# Substitutions in a minibinder against a bacterial Toprim domain-containing protein

The binder covered a largely hydrophobic surface on a bacterial Toprim domain-containing protein, where two helices flanked a stretch of β-strand. Charged side chains, including a loop arginine, lined the rim. The binder itself was a helical miniprotein of 76 residues.

Target sequence: MILTEGFFDVAKLVEAGCRNVVALMGNAVSGEQIERLVRIQTLVRFPQILLFLDRDQAGLTGAQQVREQLSHHGLSVTVFDWNQLVPLNGQGAQPIPESIQDPADMSLEQLRALRRQGIL

Starting binder sequence: SEKEARLRYLRGAKELYEEESEEEALPDYLVTLFMASQFKGFQDKYDKIEEVYEEGYSKEEILAEIDDLIAKAEAL

Backbone model:
């Protein structure tokens, strides 16, 4: 399962072929959202949650806090690494361009490349 | 716009279900209902999750239900 900050990120990721994508509608989680995530995990049993929040300081800080909160409730959570080197558009491993600041900024081809690498 | 994004999401989800087996489509549809429950006017879809899980909706039922979601999103 992939958690994003905004709804436009979800729509873009699903269009690229990602399954089990949900927005937090922010960079923090409420107790109700945690309860709902735990409930859907019980039914779907996804092996891991990837936090794919925005690339700014609020998104990065929020992702660490969300990871801690969800892990406390028994969910297996990783945070997307914006500093990783990825092969985009058929090129070798490269930094993610700084112009890309959220998942929706990526093209469908870039997202599909991340999917082929198993990152998404 | 949010309307366009909701439609892109729901239509993208439908395309995935069309290619999936029934066993794959059911859990993916539960997540679709979860996400859709956050749309304005769709809050009741969260309660649908347990119904869909317990009844074990067929792929035909899932595709009919996603068409209803798309129609509602177009009307709003």
């Amino acid at each position: 399962m992939i958690l994003t900050e905004g709804f436009f990120d979800v729509a873009k990721l699903v269009e690229a072929g990602c399954r089990n994508v949900v927005a937090l509608m922010g960079n923090a989680v409420s107790g109700e959202q945690i309860e709902r995530l735990v409930r859907i995990q019980t039914l779907v049993r996804f092996p891991q949650i990837l936090l794919f929040l925005d690339r700014d300081q609020a998104g990065l800080t929020g992702a660490q806090q969300v990871r801690e909160q969800l892990s406390h409730h028994g969910l297996s959570v990783t945070v997307f690494d914006w500093n990783q080197l990825v092969p985009l558009n058929g090129q070798g491993a490269q930094p993610i361009p700084e112009s890309i600041q959220d998942p929706a900024d990526m093209s469908l081809e870039q997202l599909r490349a991340l999917r082929r690498q198993g990152i998404l | 716009s949010e309307k366009e994004a909701r439609l892109r999401y729901l239509r993208g989800a439908k395309e995935l279900y069309e290619e999936e087996s029934e066993e794959e489509a059911l859990p993916d549809y539960l997540v679709t209902l979860f996400m859709a429950s956050q749309f304005k006017g769709f809050q009741d879809k969260y309660d649908k999750i347990e119904e869909v899980y317990e009844e074990g909706y067929s792929k035909e039922e899932i595709l009919a239900e996603i068409d209803d979601l798309i129609a509602k999103a177009e009307a709003l």

At the start, binder helix 1 lay against the target's Phe7, Val10, Ala11 and Val14. Helix 2 covered target Val22, Leu37, Ile40 and Val44, and helix 3 reached target Arg36, Arg39 and Leu43.

All structures and binding outcomes here came from computation, not experiment. Each design was made from and compared with the incumbent, meaning the best design up to that point. Substitutions always refer to the binder.

## Design 1: L30R/F34E/E50A

With L30R/F34E/E50A, computed binding fell sharply. The model could no longer place the binder reliably. Previously, binder Leu30 had touched target Val44, binder Phe34 had nestled among target Val22, Arg36, Leu37 and Ile40, and binder Glu50 had paired with target Arg39. Putting charges against a hydrophobic patch was a plausible cause, though the three effects could not be separated.

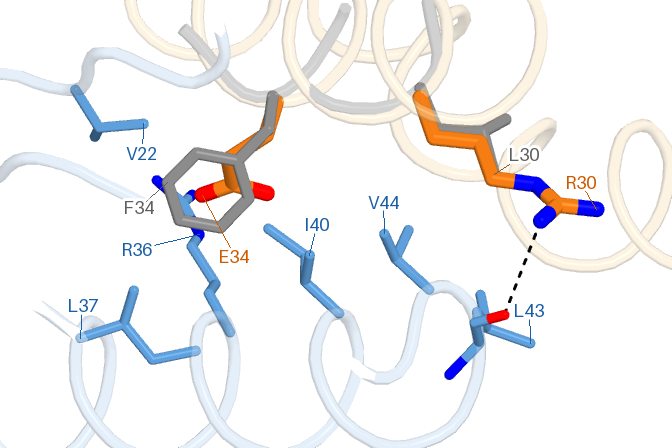
F34E and L30R are shown near target Val22, Ile40 and Val44, with old side chains gray, new ones orange and target residues blue. Only one of the repeated predictions is pictured each time, with dashes for its possible hydrogen bonds; the text counts only contacts that most of the models share.

## Design 2: R6V/G12A

R6V/G12A was more likely to bind, by the model, and became the incumbent. Binder Val6 lost the arginine's steady contact with target Phe7. Binder Ala12, however, rested against target Val14 and Glu15, where glycine had only grazed Val14. The added methyl may have filled a gap and steadied the helix, but neither substitution was tested alone.

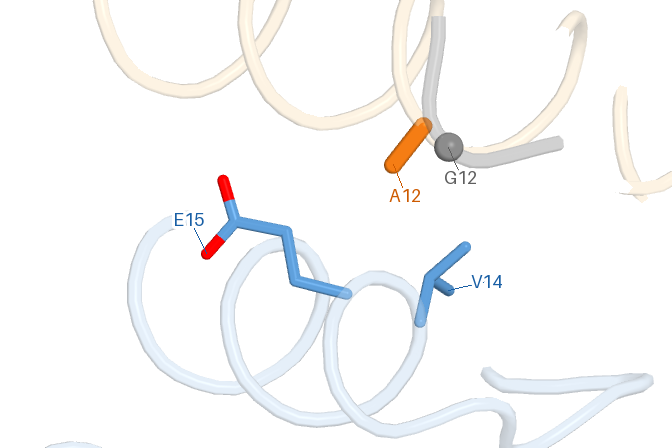
G12A is shown beside target Val14 and Glu15.

## Design 3: L16M/E20D

Computed binding went down with L16M/E20D. Binder residue 16 shifted from target Val14 and Gly17 to Arg19. The shorter binder Asp20 kept its salt bridge to that arginine but stopped packing against it. Binder Glu24 also lost its bridge to target Arg19, and binder Ala12 lost target Glu15, suggesting a looser fit along this edge.

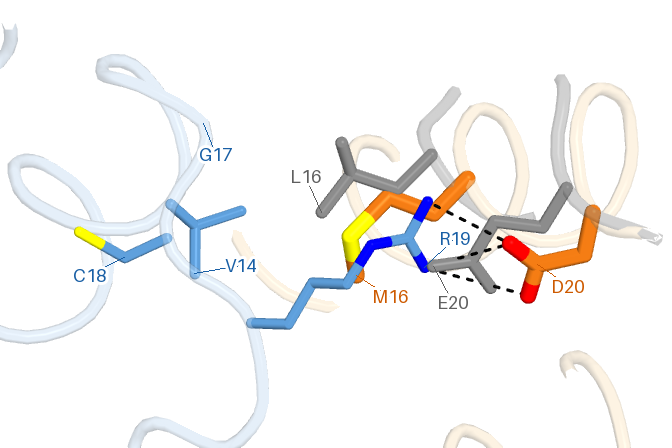
L16M and E20D are shown with target Val14, Gly17 and Arg19.

## Design 4: E24F

E24F left computed binding about the same and was not kept. Binder Glu24 had formed a salt bridge with target Arg19, which the phenylalanine hardly reached. That bridge seemed dispensable, perhaps because binder Glu20 and Asp28 already supplied negative charge nearby.

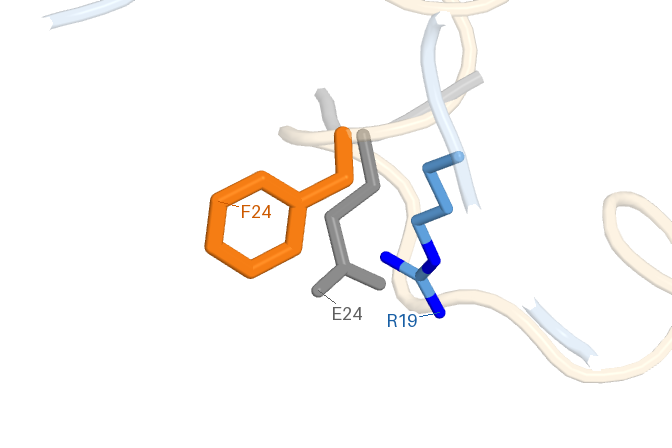
E24F is shown near target Arg19.

## Design 5: Y9F

Y9F raised computed binding and joined R6V/G12A in the incumbent. Binder Tyr9 had contacted target Val10 and Val14, and phenylalanine kept both while adding target Ala11. Only a hydroxyl was removed, so the likely explanation was that a fully nonpolar ring suited these aliphatic side chains better. Burying a hydroxyl is costly unless it finds a hydrogen-bond partner.

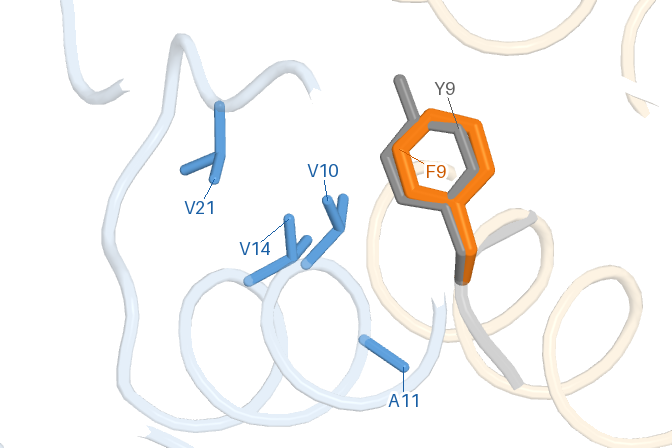
Y9F is shown among target Val10, Ala11, Val14 and Val21.

## Design 6: M35K/F39W

By the model, M35K/F39W was far less likely to bind. No dependable bound structure emerged. Binder Met35 had sat against target Phe7, Val10, Val22 and Ala23, with binder Phe39 also on Phe7. Burying a lysine may have been expensive, and the larger tryptophan may have added crowding.

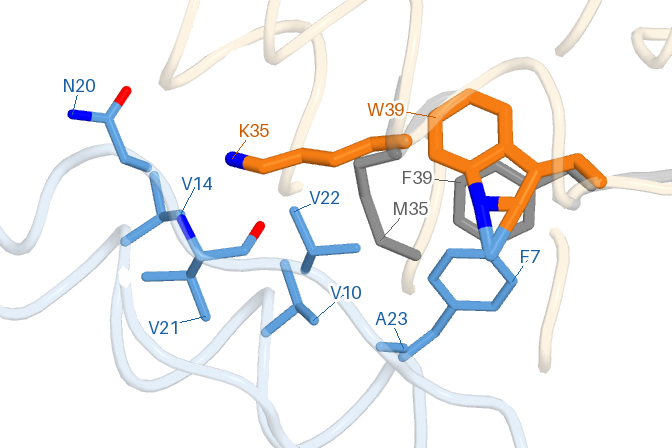
M35K and F39W are shown with target Phe7, Val10, Val22 and Ala23.

## Design 7: L16M/F34L

L16M/F34L made no appreciable difference to computed binding, so the incumbent stayed. Binder Met16 leaned on target Arg19, which leucine had only brushed in this incumbent. Binder Leu34 lost target Leu37 but held Val22, Arg36 and Ile40, suggesting that this patch did not strictly need an aromatic ring.

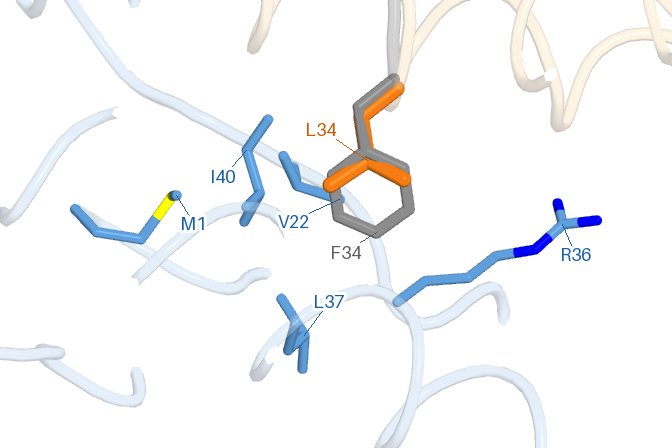
F34L is shown with target Val22, Arg36, Leu37 and Ile40.

## Design 8: A13K

A13K lowered computed binding. The lysine made more contact with target Val14 than alanine had, but binder Pro27 came off target Val44. Binder Asp28 also lost its salt bridge to target Arg19, and its hydrogen bond with target Asn20 moved to the backbone. These distant changes may have outweighed the local gain.

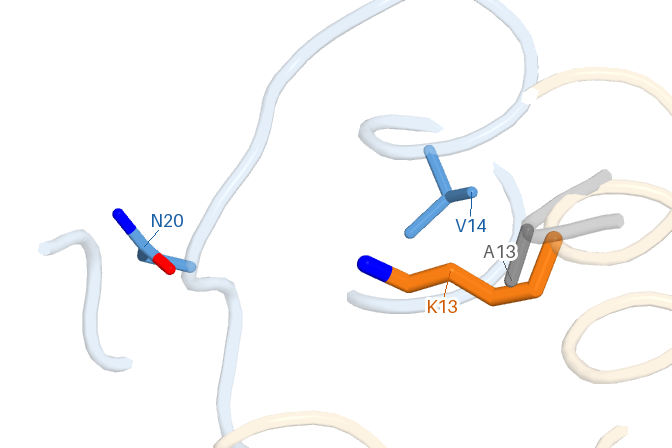
A13K is shown with target Val14 and Asn20.

## Design 9: E4D/D28Q/F34V

The model found E4D/D28Q/F34V less likely to bind. Binder Asp4 no longer reached target Phe8. Neutral binder Gln28 still touched target Arg19 but lost the salt bridge, along with the hydrogen bond to target Asn20. Binder Val34 retained only target Val22 and Ile40. Any of these losses could have contributed, and new contacts elsewhere did not compensate.

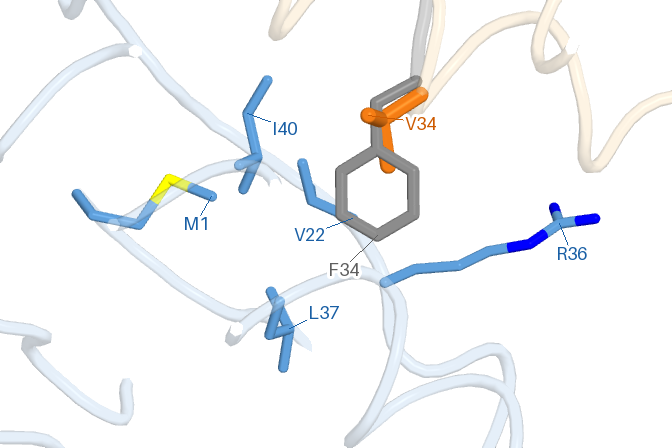
F34V is shown with target Val22, Arg36, Leu37 and Ile40.

## Design 10: F39L

Computed binding held steady with F39L, and the incumbent was retained. Both side chains lay against target Phe7, while binder Arg8 shifted its packing from target Ala11 to Glu15. An aliphatic contact with Phe7 apparently served about as well as an aromatic one.

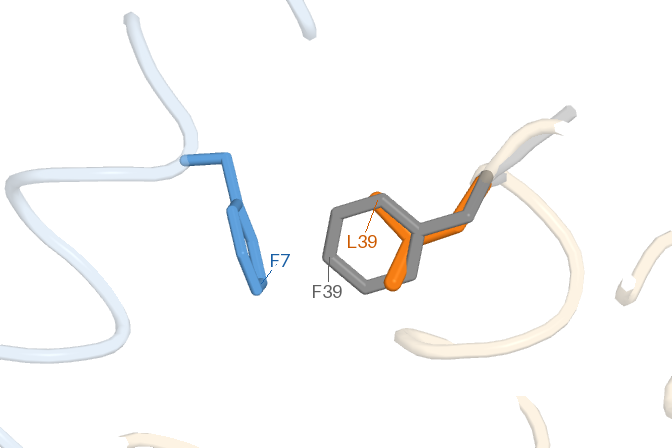
F39L is shown beside target Phe7.

## Design 11: A12G/D28Y/E50F

A12G/D28Y/E50F sent computed binding down. Binder Gly12 gave up alanine's packing against target Val14 and Glu15. Binder Tyr28 lost the polar links to target Arg19 and Asn20, and binder Phe50 exchanged a salt bridge for packing against target Arg39 and Leu43. The added rings apparently did not repay the combined losses.

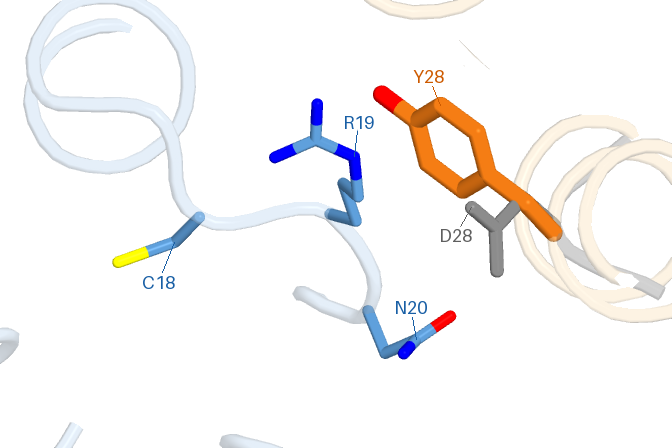
D28Y is shown with target Cys18, Arg19 and Asn20.

## Design 12: E4F/F9Y/Q38F

E4F/F9Y/Q38F was much less likely to bind, by the model. Binder Phe4 scarcely met target Phe8, and binder Phe38 could not replace glutamine's hydrogen bond to the backbone of target Ala23. Binder Tyr9 kept its neighbours but restored the hydroxyl whose removal had helped. Elsewhere, binder Arg8 approached the like-charged target Lys12, adding another possible cost.

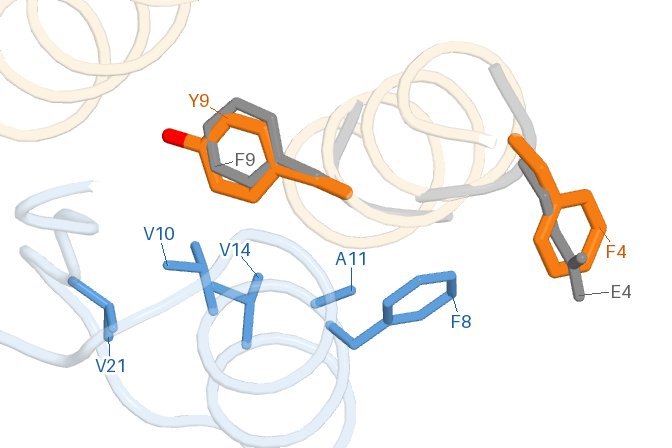
F9Y and E4F are shown with target Phe8, Val10, Ala11 and Val14.

## Design 13: L16R/M35L

Computed binding dropped steeply with L16R/M35L. Binder Arg16 put a positive charge next to target Arg19, and binder Asp28 lost its hydrogen bond to target Asn20. Binder Leu35 kept methionine's contacts except for target Ala23. Repulsion was a reasonable suspect, although leucine's branched shape could also have mattered.

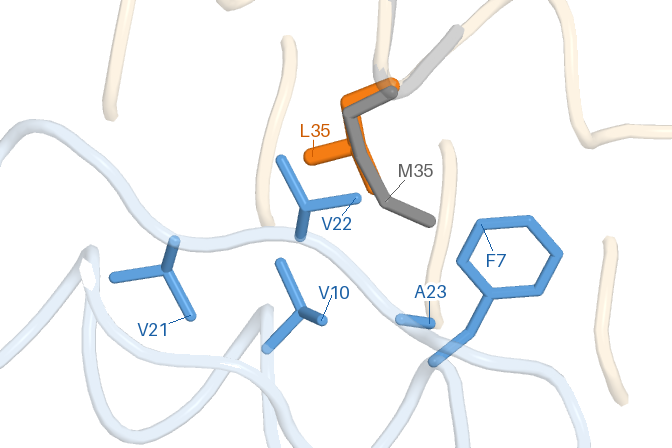
M35L is shown with target Phe7, Val10, Val22 and Ala23.

## Design 14: L16W/Q38L/Y53F

L16W/Q38L/Y53F brought a large fall in computed binding. Binder Trp16 settled against target Val14 and Arg19, and binder Phe53 stayed on target Leu43. Binder Leu38 lost the hydrogen bond to target Ala23 and gained little packing in return. As in design 12, the bond between binder Asp28 and target Asn20 also vanished, so position 38 could not be blamed alone.

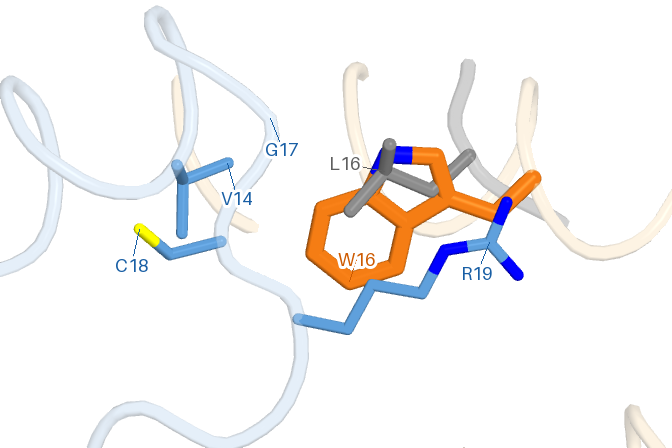
L16W is shown with target Val14, Gly17 and Arg19.

## Design 15: D28S/Y53M

With D28S/Y53M, the design was less likely to bind, by the model. Binder Met53 preserved the contact with target Leu43, whereas binder Ser28 barely reached target Arg19 and Asn20. Losing aspartate's salt bridge and hydrogen bond seemed the likelier cause, consistent with the other designs that replaced it.

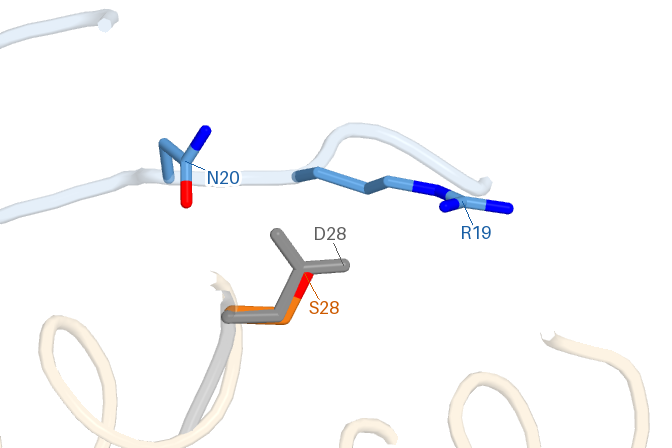
D28S is shown with target Arg19 and Asn20.

## Design 16: M35A/F39L/E50D

Computed binding went up with M35A/F39L/E50D, and all three entered the incumbent. Binder Ala35 touched only target Val22, binder Leu39 stayed on target Phe7, and binder Asp50 kept the bridge to target Arg39. Binder Gln38 switched its hydrogen bond from target Ala23 to Gln33, and binder Val31 gained target Val44.

The smaller residue 35 may have let helix 2 settle differently, but the contacts did not clearly explain the gain. F39L alone had been neutral, which pointed to the other two substitutions or to the combination.

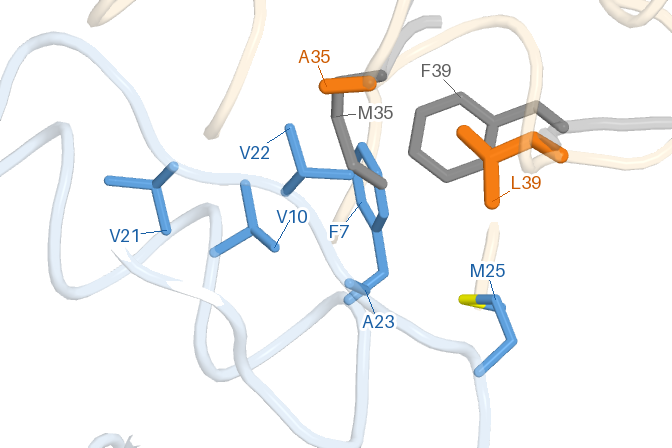
M35A and F39L are shown with target Phe7, Val10, Val22 and Ala23.

## Design 17: L16F

L16F was about as likely to bind as the incumbent, by the model, and was not adopted. The ring kept leucine's contact with target Arg19 and added target Val14 and Gly17, while binder Glu20 lost its packing against Arg19. Wider contact at this edge brought no predicted benefit.

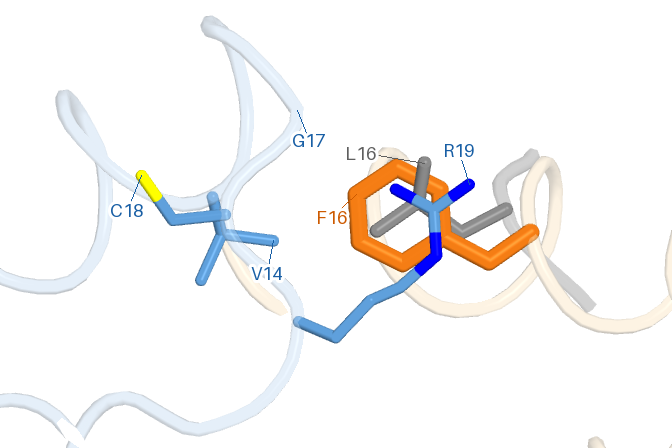
L16F is shown with target Val14, Gly17 and Arg19.

## Design 18: E20M/Q38M

E20M/Q38M left computed binding essentially unchanged, and the incumbent stood. Binder Met20 touched target Arg19 without a salt bridge. Binder Met38 replaced the hydrogen bond to target Gln33 with packing against Leu24 and Gln33. Neither polar link appeared essential in this background, perhaps because the new packing compensated.

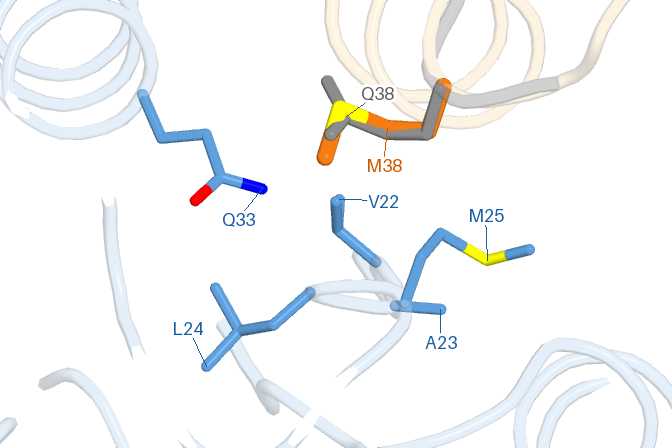
Q38M is shown with target Ala23, Leu24 and Gln33.

## The final design

The best overall was design 16, carrying R6V/Y9F/G12A/M35A/F39L/E50D. By the model, it was far more likely to bind than the starting binder, and its interface was predicted with confidence.

Final binder sequence: SEKEAVLRFLRAAKELYEEESEEEALPDYLVTLFAASQLKGFQDKYDKIDEVYEEGYSKEEILAEIDDLIAKAEAL

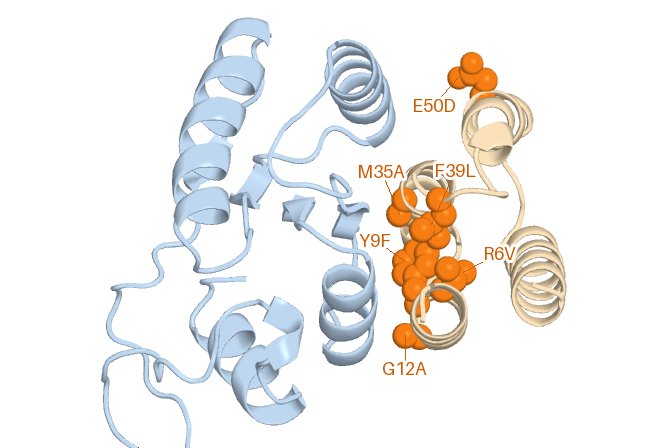
The final complex is shown with the target pale blue, the binder pale orange and side chains that differ from the start as orange spheres.

## What this target wanted from a binder

The predictions favored nonpolar side chains over the target's hydrophobic centre. The clearest case was binder Phe9, preferred to tyrosine against target Val10, Ala11 and Val14. Alanine appeared preferable to glycine at binder position 12, though only in combined changes. Binder position 34 suited a large hydrophobe, phenylalanine or leucine, against target Val22 and Ile40. Either also served at binder position 39 against target Phe7, while alanine sufficed at 35 in the final combination.

At the rim, the predictions favored binder Asp28 facing target Arg19 and Asn20, and the best design kept an acid at binder position 50 opposite target Arg39. Binder position 38 accommodated a hydrogen-bonding glutamine or, in the final background, a well-packed methionine. The salt bridges from binder Glu20 and Glu24 looked more expendable.

The predictions argued against lysine at binder position 13. With less certainty, because the substitutions came in groups, they also disfavored charges at binder positions 30, 34 and 35, a positive charge beside target Arg19, and phenylalanine or leucine at binder position 38.